Designing an antibody Fv against Enterocloster acyl carrier protein

How does an antibody grip a surface where greasy side chains lie right beside acidic ones? It must cover the nonpolar atoms without stranding the charges away from water. Our target, the acyl carrier protein of Enterocloster, poses this problem. Every structure and outcome here is computed, from predicted complexes assessed at their interface, and none is measured.

Target sequence: MRDNVFEKVADILRDVLDAPELPVTEDMTMEDVEDWDSVAQMTIMSALESEFKIELSLDKIVAMTSVRSIVDAVMNMKE

Starting Fv: VH: QVQLQQPGAELVKPGASVKLSCKASGYTDDLPLMNWVKQRPGQGLEWIGNINPEDGSTHYNEKFKNKATLTVDTSSSTAYMQLSSLTSDDSAVYYCANHGSGGSYWGQGTLVTVSA VL: DIVMTQAAPSVPVTPGESVSISCRSSKSPLNEYLNNFLYWFLQRPGQSPQLLIYRASRRASGVPDRFSGSGSGTAFTLRISRVEAEDVGVYYCLQLNIEFNTFGAGTKLELK

Structure prediction before any mutation:
Amino acid sequence: MRDNVFEKVADILRDVLDAPELPVTEDMTMEDVEDWDSVAQMTIMSALESEFKIELSLDKIVAMTSVRSIVDAVMNMKE
Amino acid sequence: QVQLQQPGAELVKPGASVKLSCKASGYTDDLPLMNWVKQRPGQGLEWIGNINPEDGSTHYNEKFKNKATLTVDTSSSTAYMQLSSLTSDDSAVYYCANHGSGGSYWGQGTLVTVSA
Amino acid sequence: DIVMTQAAPSVPVTPGESVSISCRSSKSPLNEYLNNFLYWFLQRPGQSPQLLIYRASRRASGVPDRFSGSGSGTAFTLRISRVEAEDVGVYYCLQLNIEFNTFGAGTKLELK
């Protein structure tokens, strides 16, 4: 279950960042990826809402700055 | 369930500093982003800034950048705002707040009175 | 910086009437998704603000269905059908952005 969520998140990141070869890890952060800026973050979050059928608050979106935090948030919302 | 607890009032002297607290309880996740809002008597709401409790990063309204300093203590689930070099213009109610999906949580506000 | 404008500082109303309150932003954010993070609050006398509408059009939990929000881009509207006495207070819009949040100046709903 978690591995499936991780792979979908990684695919969204690769797509939004136009980086199909990006070696996504759970420790990867917005600071680690230059193209992962505030605009990209909003696009990623919109894609996550569509993919997982969830609703994210802006406070959550601002706080979710690592792949781990994104996967954890999705896992908690799918319960 | 979710509560933001603020002290009711602070009486301070001009030129001093005050550190306002906002204790969060009832959250099932990590602490959310904490916003601070000023309201002078009879006036509207002004956003001061916010703090991300995960990494301590902050954003400030430029108007308050040299007035307010936001911090958080995750071990006690408490956010703080320090106001410096107080003047009568700083006399106001100060709220802490966070905004989730379908809900928004506000403290009851701390009335800061700056009086000689 | 974005300025949120509520053109009417007050709106007199008779109970049972329907009213609309407007909120406009000075700039359109480049990201449509972020643009929809427009919140409406009611502040009754002596109380903290209470959320009514989030994401421009979605009612917060426990808010009666006579409250509705609409709009996108730079123009937003809060509609209150069949106003009740308990609806009096000051209505604020809030544009939430990652780096900066902006309140409108407020619109006071007053009984006539």
């Amino acid at each position: 279950m978690r591995d499936n969520v991780f792979e979908k998140v990684a695919d969204i990141l690769r797509d939004v960042l136009d980086a199909p070869e990006l070696p996504v890890t759970e420790d990867m952060t917005m600071e680690d990826v230059e193209d992962w800026d505030s605009v990209a973050q909003m696009t990623i979050m919109s894609a996550l809402e569509s993919e997982f059928k969830i609703e994210l608050s802006l406070d959550k979106i601002v706080a979710m700055t690592s792949v781990r935090s994104i996967v954890d948030a999705v896992m908690n919302m799918k319960e | 369930q979710v509560q933001l607890q603020q002290p009711g009032a602070e009486l301070v002297k001009p030129g001093a500093s005050v550190k306002l607290s906002c204790k969060a309880s009832g959250y099932t996740d990590d602490l959310p982003l904490m916003n601070w809002v000023k309201q002078r008597p009879g006036q509207g709401l002004e956003w001061i800034g916010n703090i991300n409790p995960e990494d301590g990063s902050t954003h400030y309204n430029e108007k308050f950048k040299n007035k307010a300093t936001l911090t958080v203590d995750t071990s006690s689930s408490t956010a703080y705002m320090q106001l410096s070099s107080l003047t009568s213009d700083d006399s106001a109610v100060y709220y802490c707040a966070n905004h989730g999906s379908g809900g928004s949580y506000w403290g009851q506000g701390t009335l800061v009175t700056v009086s000689a | 910086d974005i300025v949120m404008t509520q053109a009417a500082p007050s709106v007199p109303v008779t109970p049972g009437e329907s009213v609309s309150i407007s909120c406009r932003s000075s700039k359109s954010p480049l990201n449509e998704y972020l643009n929809n993070f427009l919140y409406w609050f009611l502040q009754r006398p002596g109380q903290s603000p209470q959320l009514l509408i989030y994401r421009a059009s979605r009612r917060a939990s426990g808010v009666p269905d006579r409250f509705s929000g609409s709009g996108s881009g730079t123009a937003f509207t809060l509609r209150i059908s069949r106003v009740e006495a308990e609806d009096v207070g000051v209505y604020y819009c809030l544009q939430l952005n990652i780096e900066f949040n902006t309140f409108g100046a407020g619109t006071k709903l007053e009984l006539k």

Binder residues carry HC (heavy chain) or LC (light chain), and all others belong to the target. Numbering is sequential along each chain. The site combines helical Met42, Met45, Glu49, Leu58, Asp59, Ile61 and Val62 with a loop from Glu55 to Ser57. Each mutant is built on, and compared with, the baseline: the best design so far.

1. Is lysine in place of HC Ser101, in CDR-H3, bad news for binding? Result: No, the prediction is neither good nor bad. The serine touches Glu55 and hydrogen-bonds to the backbone of Glu55 and Ser57. Lysine might suit this acidic neighbourhood, but the mutant's pose is too uncertain to tell. The baseline stays.

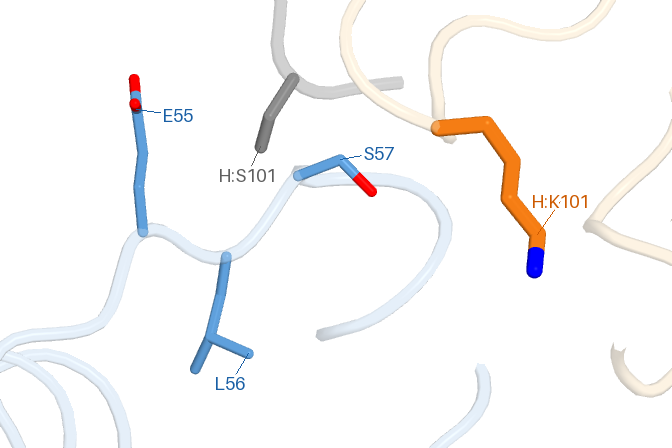
Lysine in place of HC Ser101, laid onto the earlier pose near Glu55, Leu56 and Ser57, with the old side chain gray, the new one orange and target residues blue. The close-ups each come from a single predicted structure, whose polar contacts are dashed; the text counts only contacts that most of the models share.

2. Do aspartate in place of HC Ser101 and tryptophan in place of LC Ile98, in CDR-L3, strengthen, weaken or preserve binding? Result: They preserve it, by this estimate. The aspartate keeps a hydrogen bond to the Ser57 backbone but brings negative charge near Glu55. Tryptophan retains isoleucine's contacts with Ser38, Met42 and Val62, adding Gln41 and Ile61. Extra packing may offset repulsion, and neither mutation is kept.

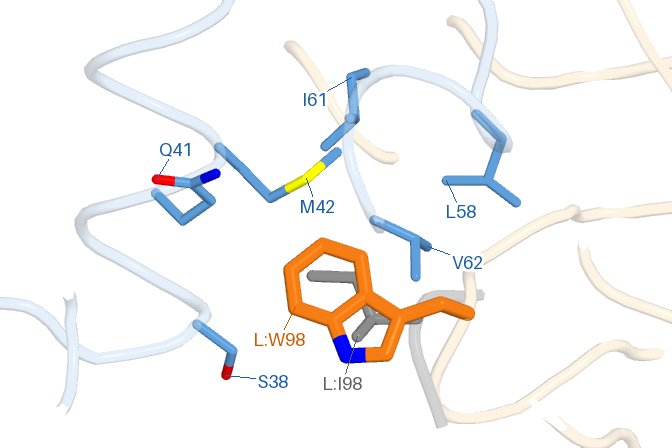
Tryptophan in place of LC Ile98, with Ser38, Gln41, Met42, Leu58, Ile61 and Val62.

3. Do isoleucines in place of LC Leu34 and LC Phe37, both in CDR-L1, raise binding? Result: They don't; predicted binding falls. The leucine rests on Met42, and the phenylalanine on Leu58 and Ile61. The mutant cannot be placed reliably, but the loss suggests that shape matters here as well as greasiness. The pair is dropped.

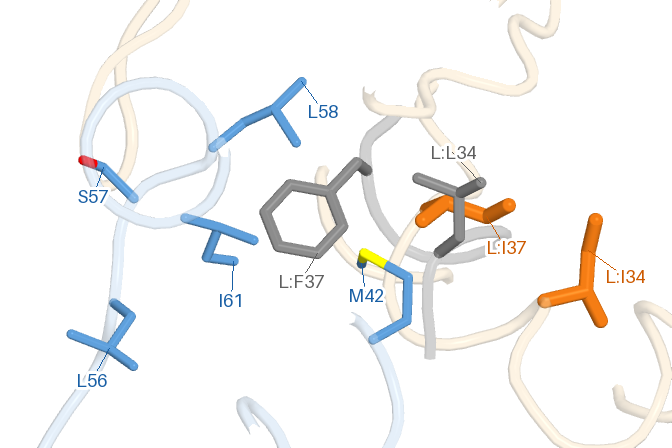
Isoleucines in place of LC Leu34 and LC Phe37, with Met42, Leu58 and Ile61.

4. Does tryptophan in place of LC Tyr54, a framework residue, improve or worsen binding? Result: It improves it, in the model. Both rings lie against Glu55, though only tyrosine hydrogen-bonds to it. HC Leu33 gains contact with Ala63, while HC His99 loses its backbone bond to Asp59 and LC Ile98 leaves Ser38. Perhaps a broader ring covering this loop is worth more than the hydroxyl. This mutant becomes the baseline.

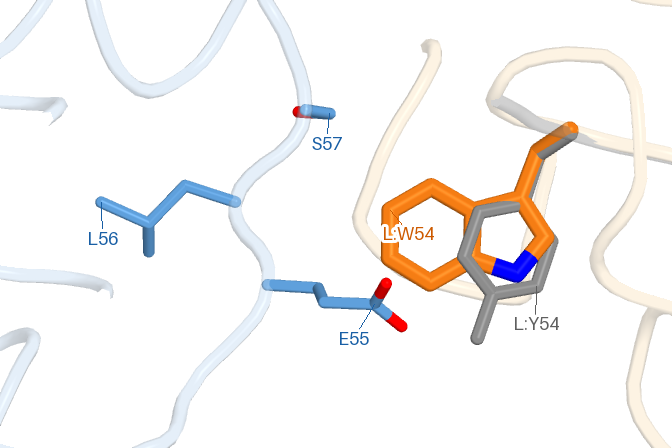
Tryptophan in place of LC Tyr54 beside Glu55, Leu56 and Ser57, with the earlier binder laid onto the mutant's pose.

5. With glutamate in place of LC Tyr39, in CDR-L1, should we expect the binder to improve? Result: Yes, improvement is expected. Tyrosine only grazes Ser57, and glutamate makes no lasting target contact. Elsewhere, the HC Leu33 contact with Ala63 disappears, as do hydrogen bonds from HC Asn35 to Asp59 and from the HC His99 backbone to Ser57. The contacts do not explain the gain, but the glutamate is carried forward.

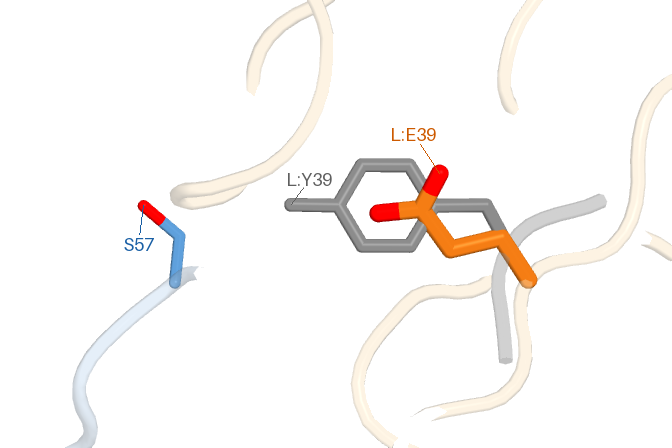
Glutamate in place of LC Tyr39, with Ser57.

6. Does threonine in place of HC His99, in CDR-H3, favour or disfavour binding? Result: It does neither, as predicted. Histidine hardly reaches Asp59, whereas threonine bonds to it through both backbone and side chain, and HC Asn35 bonds to it again. These bonds may merely repay the cost of taking water from the carboxylate. The baseline stands.

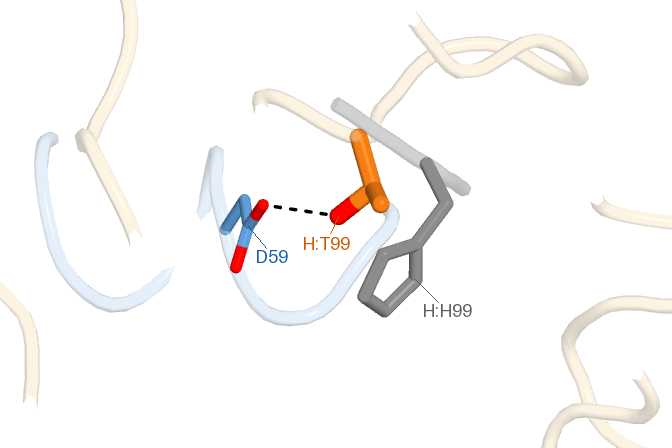
Threonine in place of HC His99, with Asp59.

7. Is methionine in place of LC Phe37 bad news for binding? Result: Yes, very bad news in the prediction. Phenylalanine spans Leu58 and Ile61, but methionine reaches only Leu58. New hydrogen bonds from HC Asn35 and HC Ser101, and LC Leu34 settling on Leu58, do not compensate. A flat, rigid ring probably fills this nonpolar patch better than a flexible chain. Phenylalanine stays.

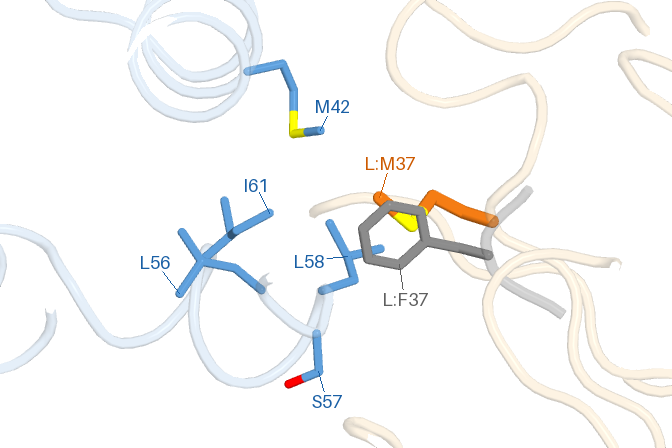
Methionine in place of LC Phe37, with Met42, Leu58 and Ile61.

8. What is your estimate for methionine in place of LC Asn31, in CDR-L1, with tyrosine in place of LC Arg55, in CDR-L2? Result: Binding weakens greatly, by this estimate. The asparagine touches Met42, while the arginine forms a salt bridge with Glu49 and a hydrogen bond to the Leu56 backbone. Tyrosine cannot supply that charge, a plausible cause, but the mutations come together and the pose is unreliable. Both are discarded.

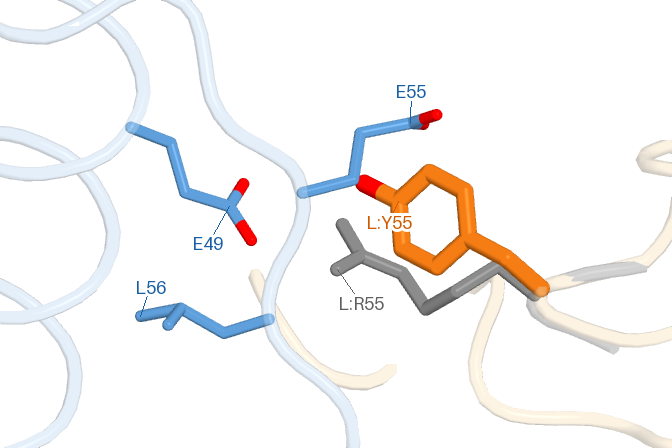
Tyrosine in place of LC Arg55, laid onto the earlier pose near Glu49, Glu55 and Leu56.

9. Do threonine in place of HC Gly100, in CDR-H3, and leucine in place of LC Trp54 raise binding? Result: They don't; modelled binding drops steeply. Threonine, like glycine, just brushes Ser57. Tryptophan lies on Ser57 in this baseline, whereas leucine holds no consistent contact, although LC Arg55 now touches Glu55. Losing the ring may be responsible, or replacing glycine may strain its loop. Neither is kept.

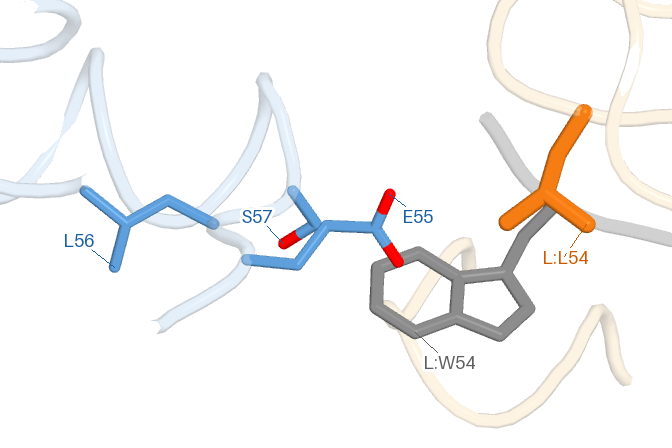
Leucine in place of LC Trp54, with Glu55, Leu56 and Ser57.

10. Do threonine in place of HC Ser101, tryptophan in place of LC Asn31 and isoleucine in place of LC Arg55 improve or worsen binding? Result: They worsen it greatly, in the prediction. The original residues engage Ser57, Met42, and Glu49 with Leu56, respectively, and no dependable pose emerges for their replacements. Lost charge pairing is again a suspect, but so is added bulk at LC 31. The baseline holds.

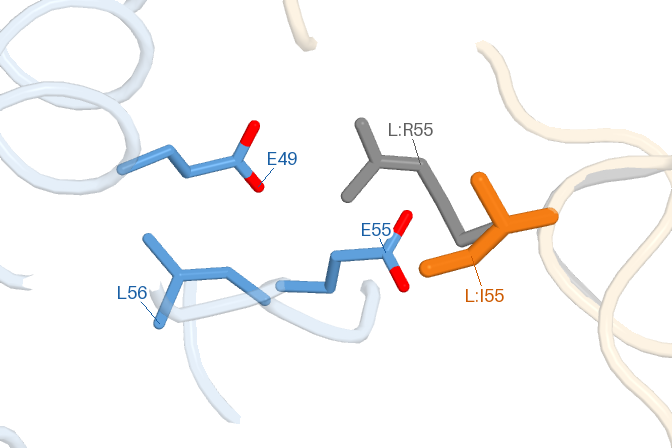
Isoleucine in place of LC Arg55, laid onto the earlier pose near Glu49, Glu55 and Leu56.

11. With asparagine in place of LC Tyr33, in CDR-L1, should we expect improvement? Result: No, expect a large decline. Tyrosine lies across Met42, Met45, Ser46, Glu49 and Ile61 and hydrogen-bonds to Glu49. Asparagine keeps only Met42, which LC Asn31 no longer touches, and new contacts elsewhere do not make up the loss. Tyrosine seems suited to both sides of our problem, with a ring for nonpolar atoms and a hydroxyl for the acid. It stays.

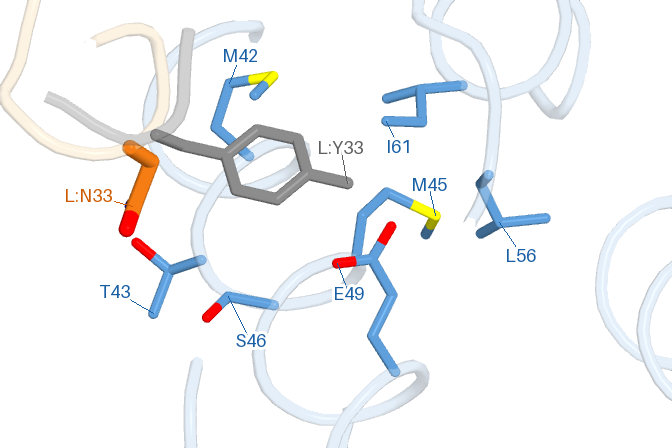
Asparagine in place of LC Tyr33, with Met42, Met45, Ser46, Glu49 and Ile61.

12. Do alanine in place of HC Gly100, proline in place of LC Tyr33 and phenylalanine in place of LC Arg58, in CDR-L2, favour or disfavour binding? Result: They disfavour predicted binding. Alanine loses glycine's faint touch on Ser57. Proline meets only Met42 and Thr43, giving up the Glu49 bond. Phenylalanine still lies against Glu55 but cannot form arginine's salt bridge. Both acids thus lose a partner, which may explain the decline. All are dropped.

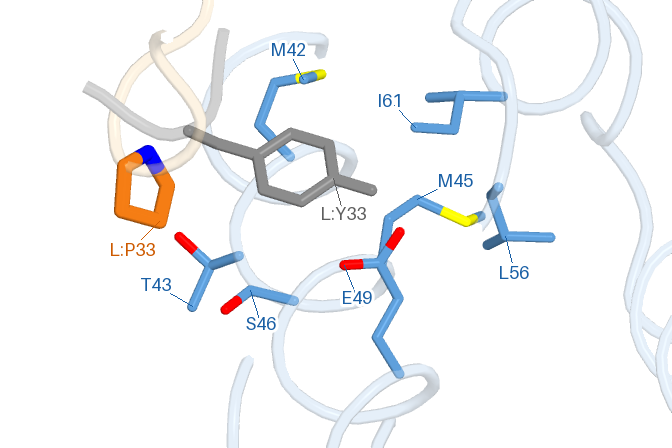
Proline in place of LC Tyr33, with Met42, Thr43, Met45, Glu49 and Ile61.

13. Are glutamate in place of HC Asp29, in CDR-H1, tryptophan in place of HC Ser101 and arginine in place of LC Tyr33 bad news? Result: Yes, bad news for computed binding. Glutamate reaches where aspartate did not, pairing with Lys60 and hydrogen-bonding to Asn76. Tryptophan trades the Ser57 bond for contact with Lys60. Arginine touches Met42 and bonds to Thr43 and Ser46, but misses Met45, Glu49 and Ile61, while HC Asp30 nears the like-charged Asp72. The new polar bonds apparently cannot cover these costs, and the baseline remains.

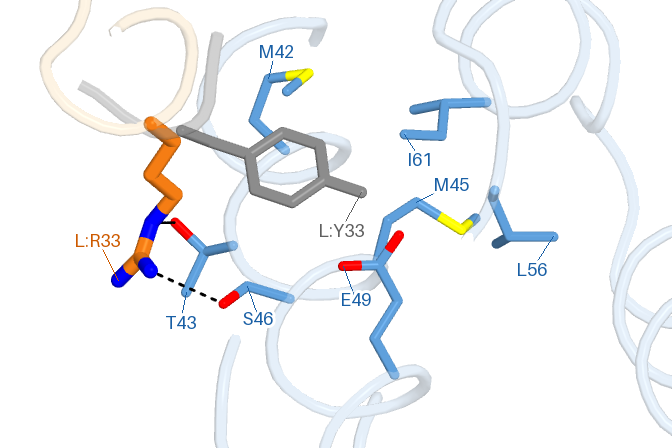
Arginine in place of LC Tyr33, with Met42, Thr43, Ser46, Glu49 and Ile61.

14. Do valine in place of HC Leu33, in CDR-H1, and leucine in place of HC Pro53, in CDR-H2, strengthen, weaken or preserve binding? Result: They strengthen it, by this estimate. Valine keeps the Val62 contact and adds Asp59, while neither residue at HC 53 engages the target. HC Pro32 now meets Ala63, and HC Asn35 and the HC His99 backbone bond to Asp59. The shorter side chain may let the heavy chain sit closer, though neither mutation is tested alone. Both enter the baseline.

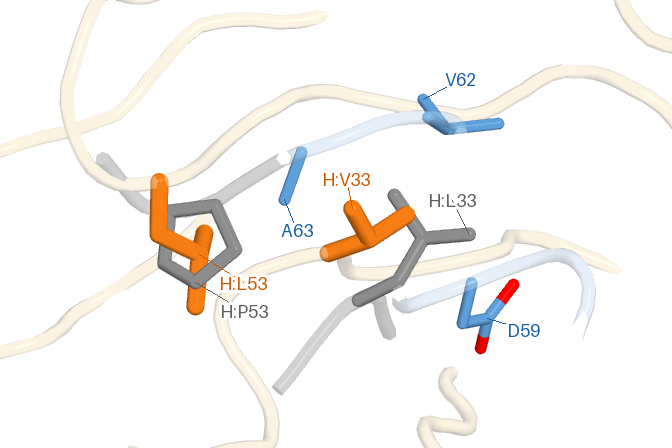
Valine in place of HC Leu33 and leucine in place of HC Pro53, with Asp59, Val62 and Ala63.

15. Do aspartate in place of HC Asn52, in CDR-H2, leucine in place of LC Asn31 and valine in place of LC Ile98 raise binding? Result: They don't; they lower it sharply in the model. Both light-chain positions still touch Met42. Aspartate skims Ala63 but no longer Val62, HC Val33 also leaves Val62, and HC His99 loses its bond to Asp59. The heavy chain's hold seems to loosen, with no single mutation clearly responsible. None is retained.

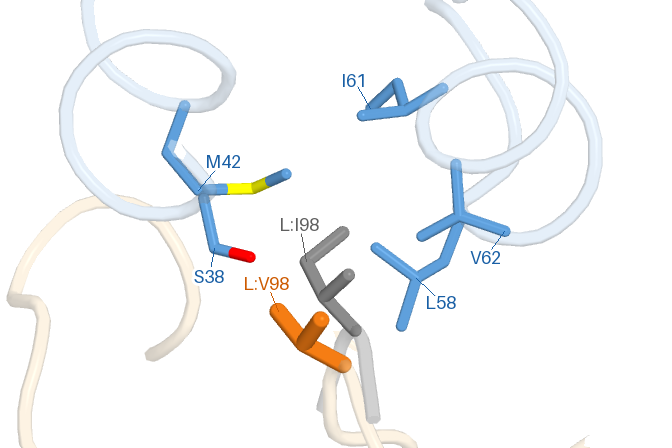
Valine in place of LC Ile98, with Ser38, Met42, Leu58, Ile61 and Val62.

16. Do glutamine in place of HC Pro32, in CDR-H1, threonine in place of HC His99 and asparagine in place of LC Glu39 improve or worsen binding? Result: They improve predicted binding. Glutamine keeps proline's contact with Ala63, and LC 39 stays clear of the target. Threonine's backbone bonds to Ser57 as well as Asp59. That may help, but threonine alone was neutral on an earlier baseline, so the credit stays with the group. All three are carried forward.

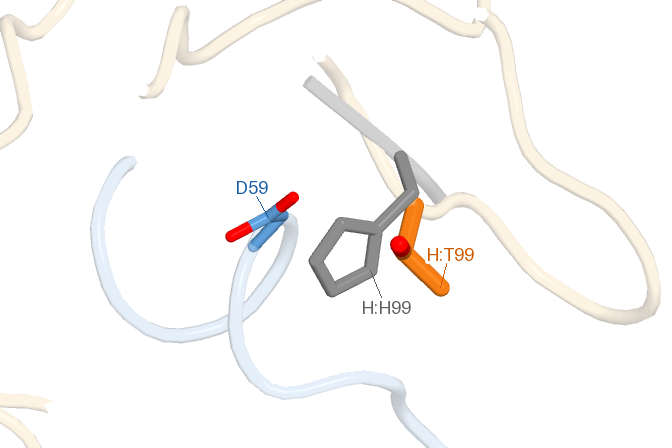
Threonine in place of HC His99, with Asp59.

17. With glutamate in place of HC Thr99, should we expect improvement? Result: No, expect no meaningful change. Glutamate keeps the backbone bond to Asp59, loses the one to Ser57, and presses against both residues. Its charge sits close to Asp59, so added contact may balance repulsion. Threonine stays.

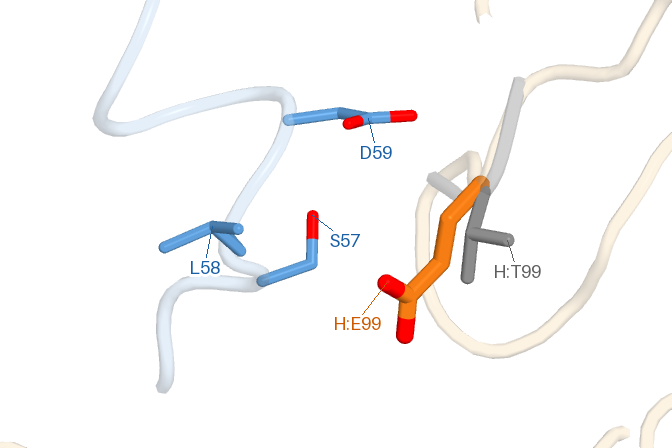
Glutamate in place of HC Thr99, with Ser57, Leu58 and Asp59.

The best design is mutant 16, predicted to bind far better than the start, with a confidently modelled interface. It carries HC Gln32, HC Val33, HC Leu53, HC Thr99, LC Asn39 and LC Trp54.

Final Fv: VH: QVQLQQPGAELVKPGASVKLSCKASGYTDDLQVMNWVKQRPGQGLEWIGNINLEDGSTHYNEKFKNKATLTVDTSSSTAYMQLSSLTSDDSAVYYCANTGSGGSYWGQGTLVTVSA VL: DIVMTQAAPSVPVTPGESVSISCRSSKSPLNEYLNNFLNWFLQRPGQSPQLLIWRASRRASGVPDRFSGSGSGTAFTLRISRVEAEDVGVYYCLQLNIEFNTFGAGTKLELK

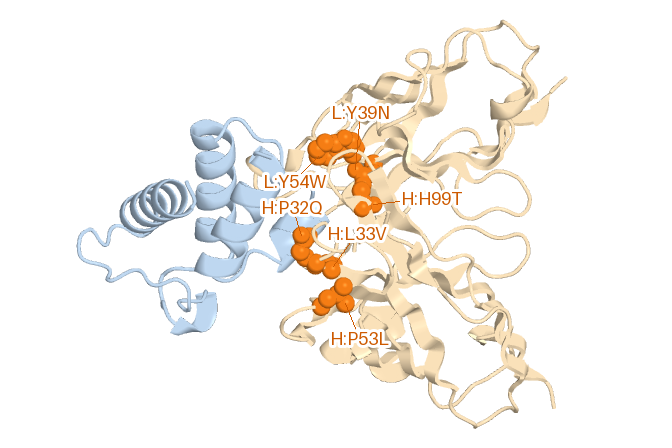
The whole final complex, with the target pale blue, the binder pale orange and side chains that differ from the start as orange spheres.

So what does this target want? The predictions favour aromatic rings at three positions: LC Tyr33 across Met42, Met45 and Ile61 with its hydroxyl on Glu49, LC Phe37 over Leu58 and Ile61, and LC Trp54 against Glu55 and Ser57. They also favour keeping LC Arg55 and LC Arg58 opposite Glu49 and Glu55, and LC Asn31 on Met42, although these were changed only alongside other mutations.

On the heavy chain, the favoured arrangement sets a compact nonpolar residue at HC 33 against Asp59, Val62 and Ala63, with hydrogen bonds to Asp59 from HC Asn35 and the backbone of HC 99. The side chains at HC 99 and HC 101 appear more forgiving. Avoid giving up the rings, leaving the glutamates without partners, or assuming that an extra hydrogen bond must raise predicted binding.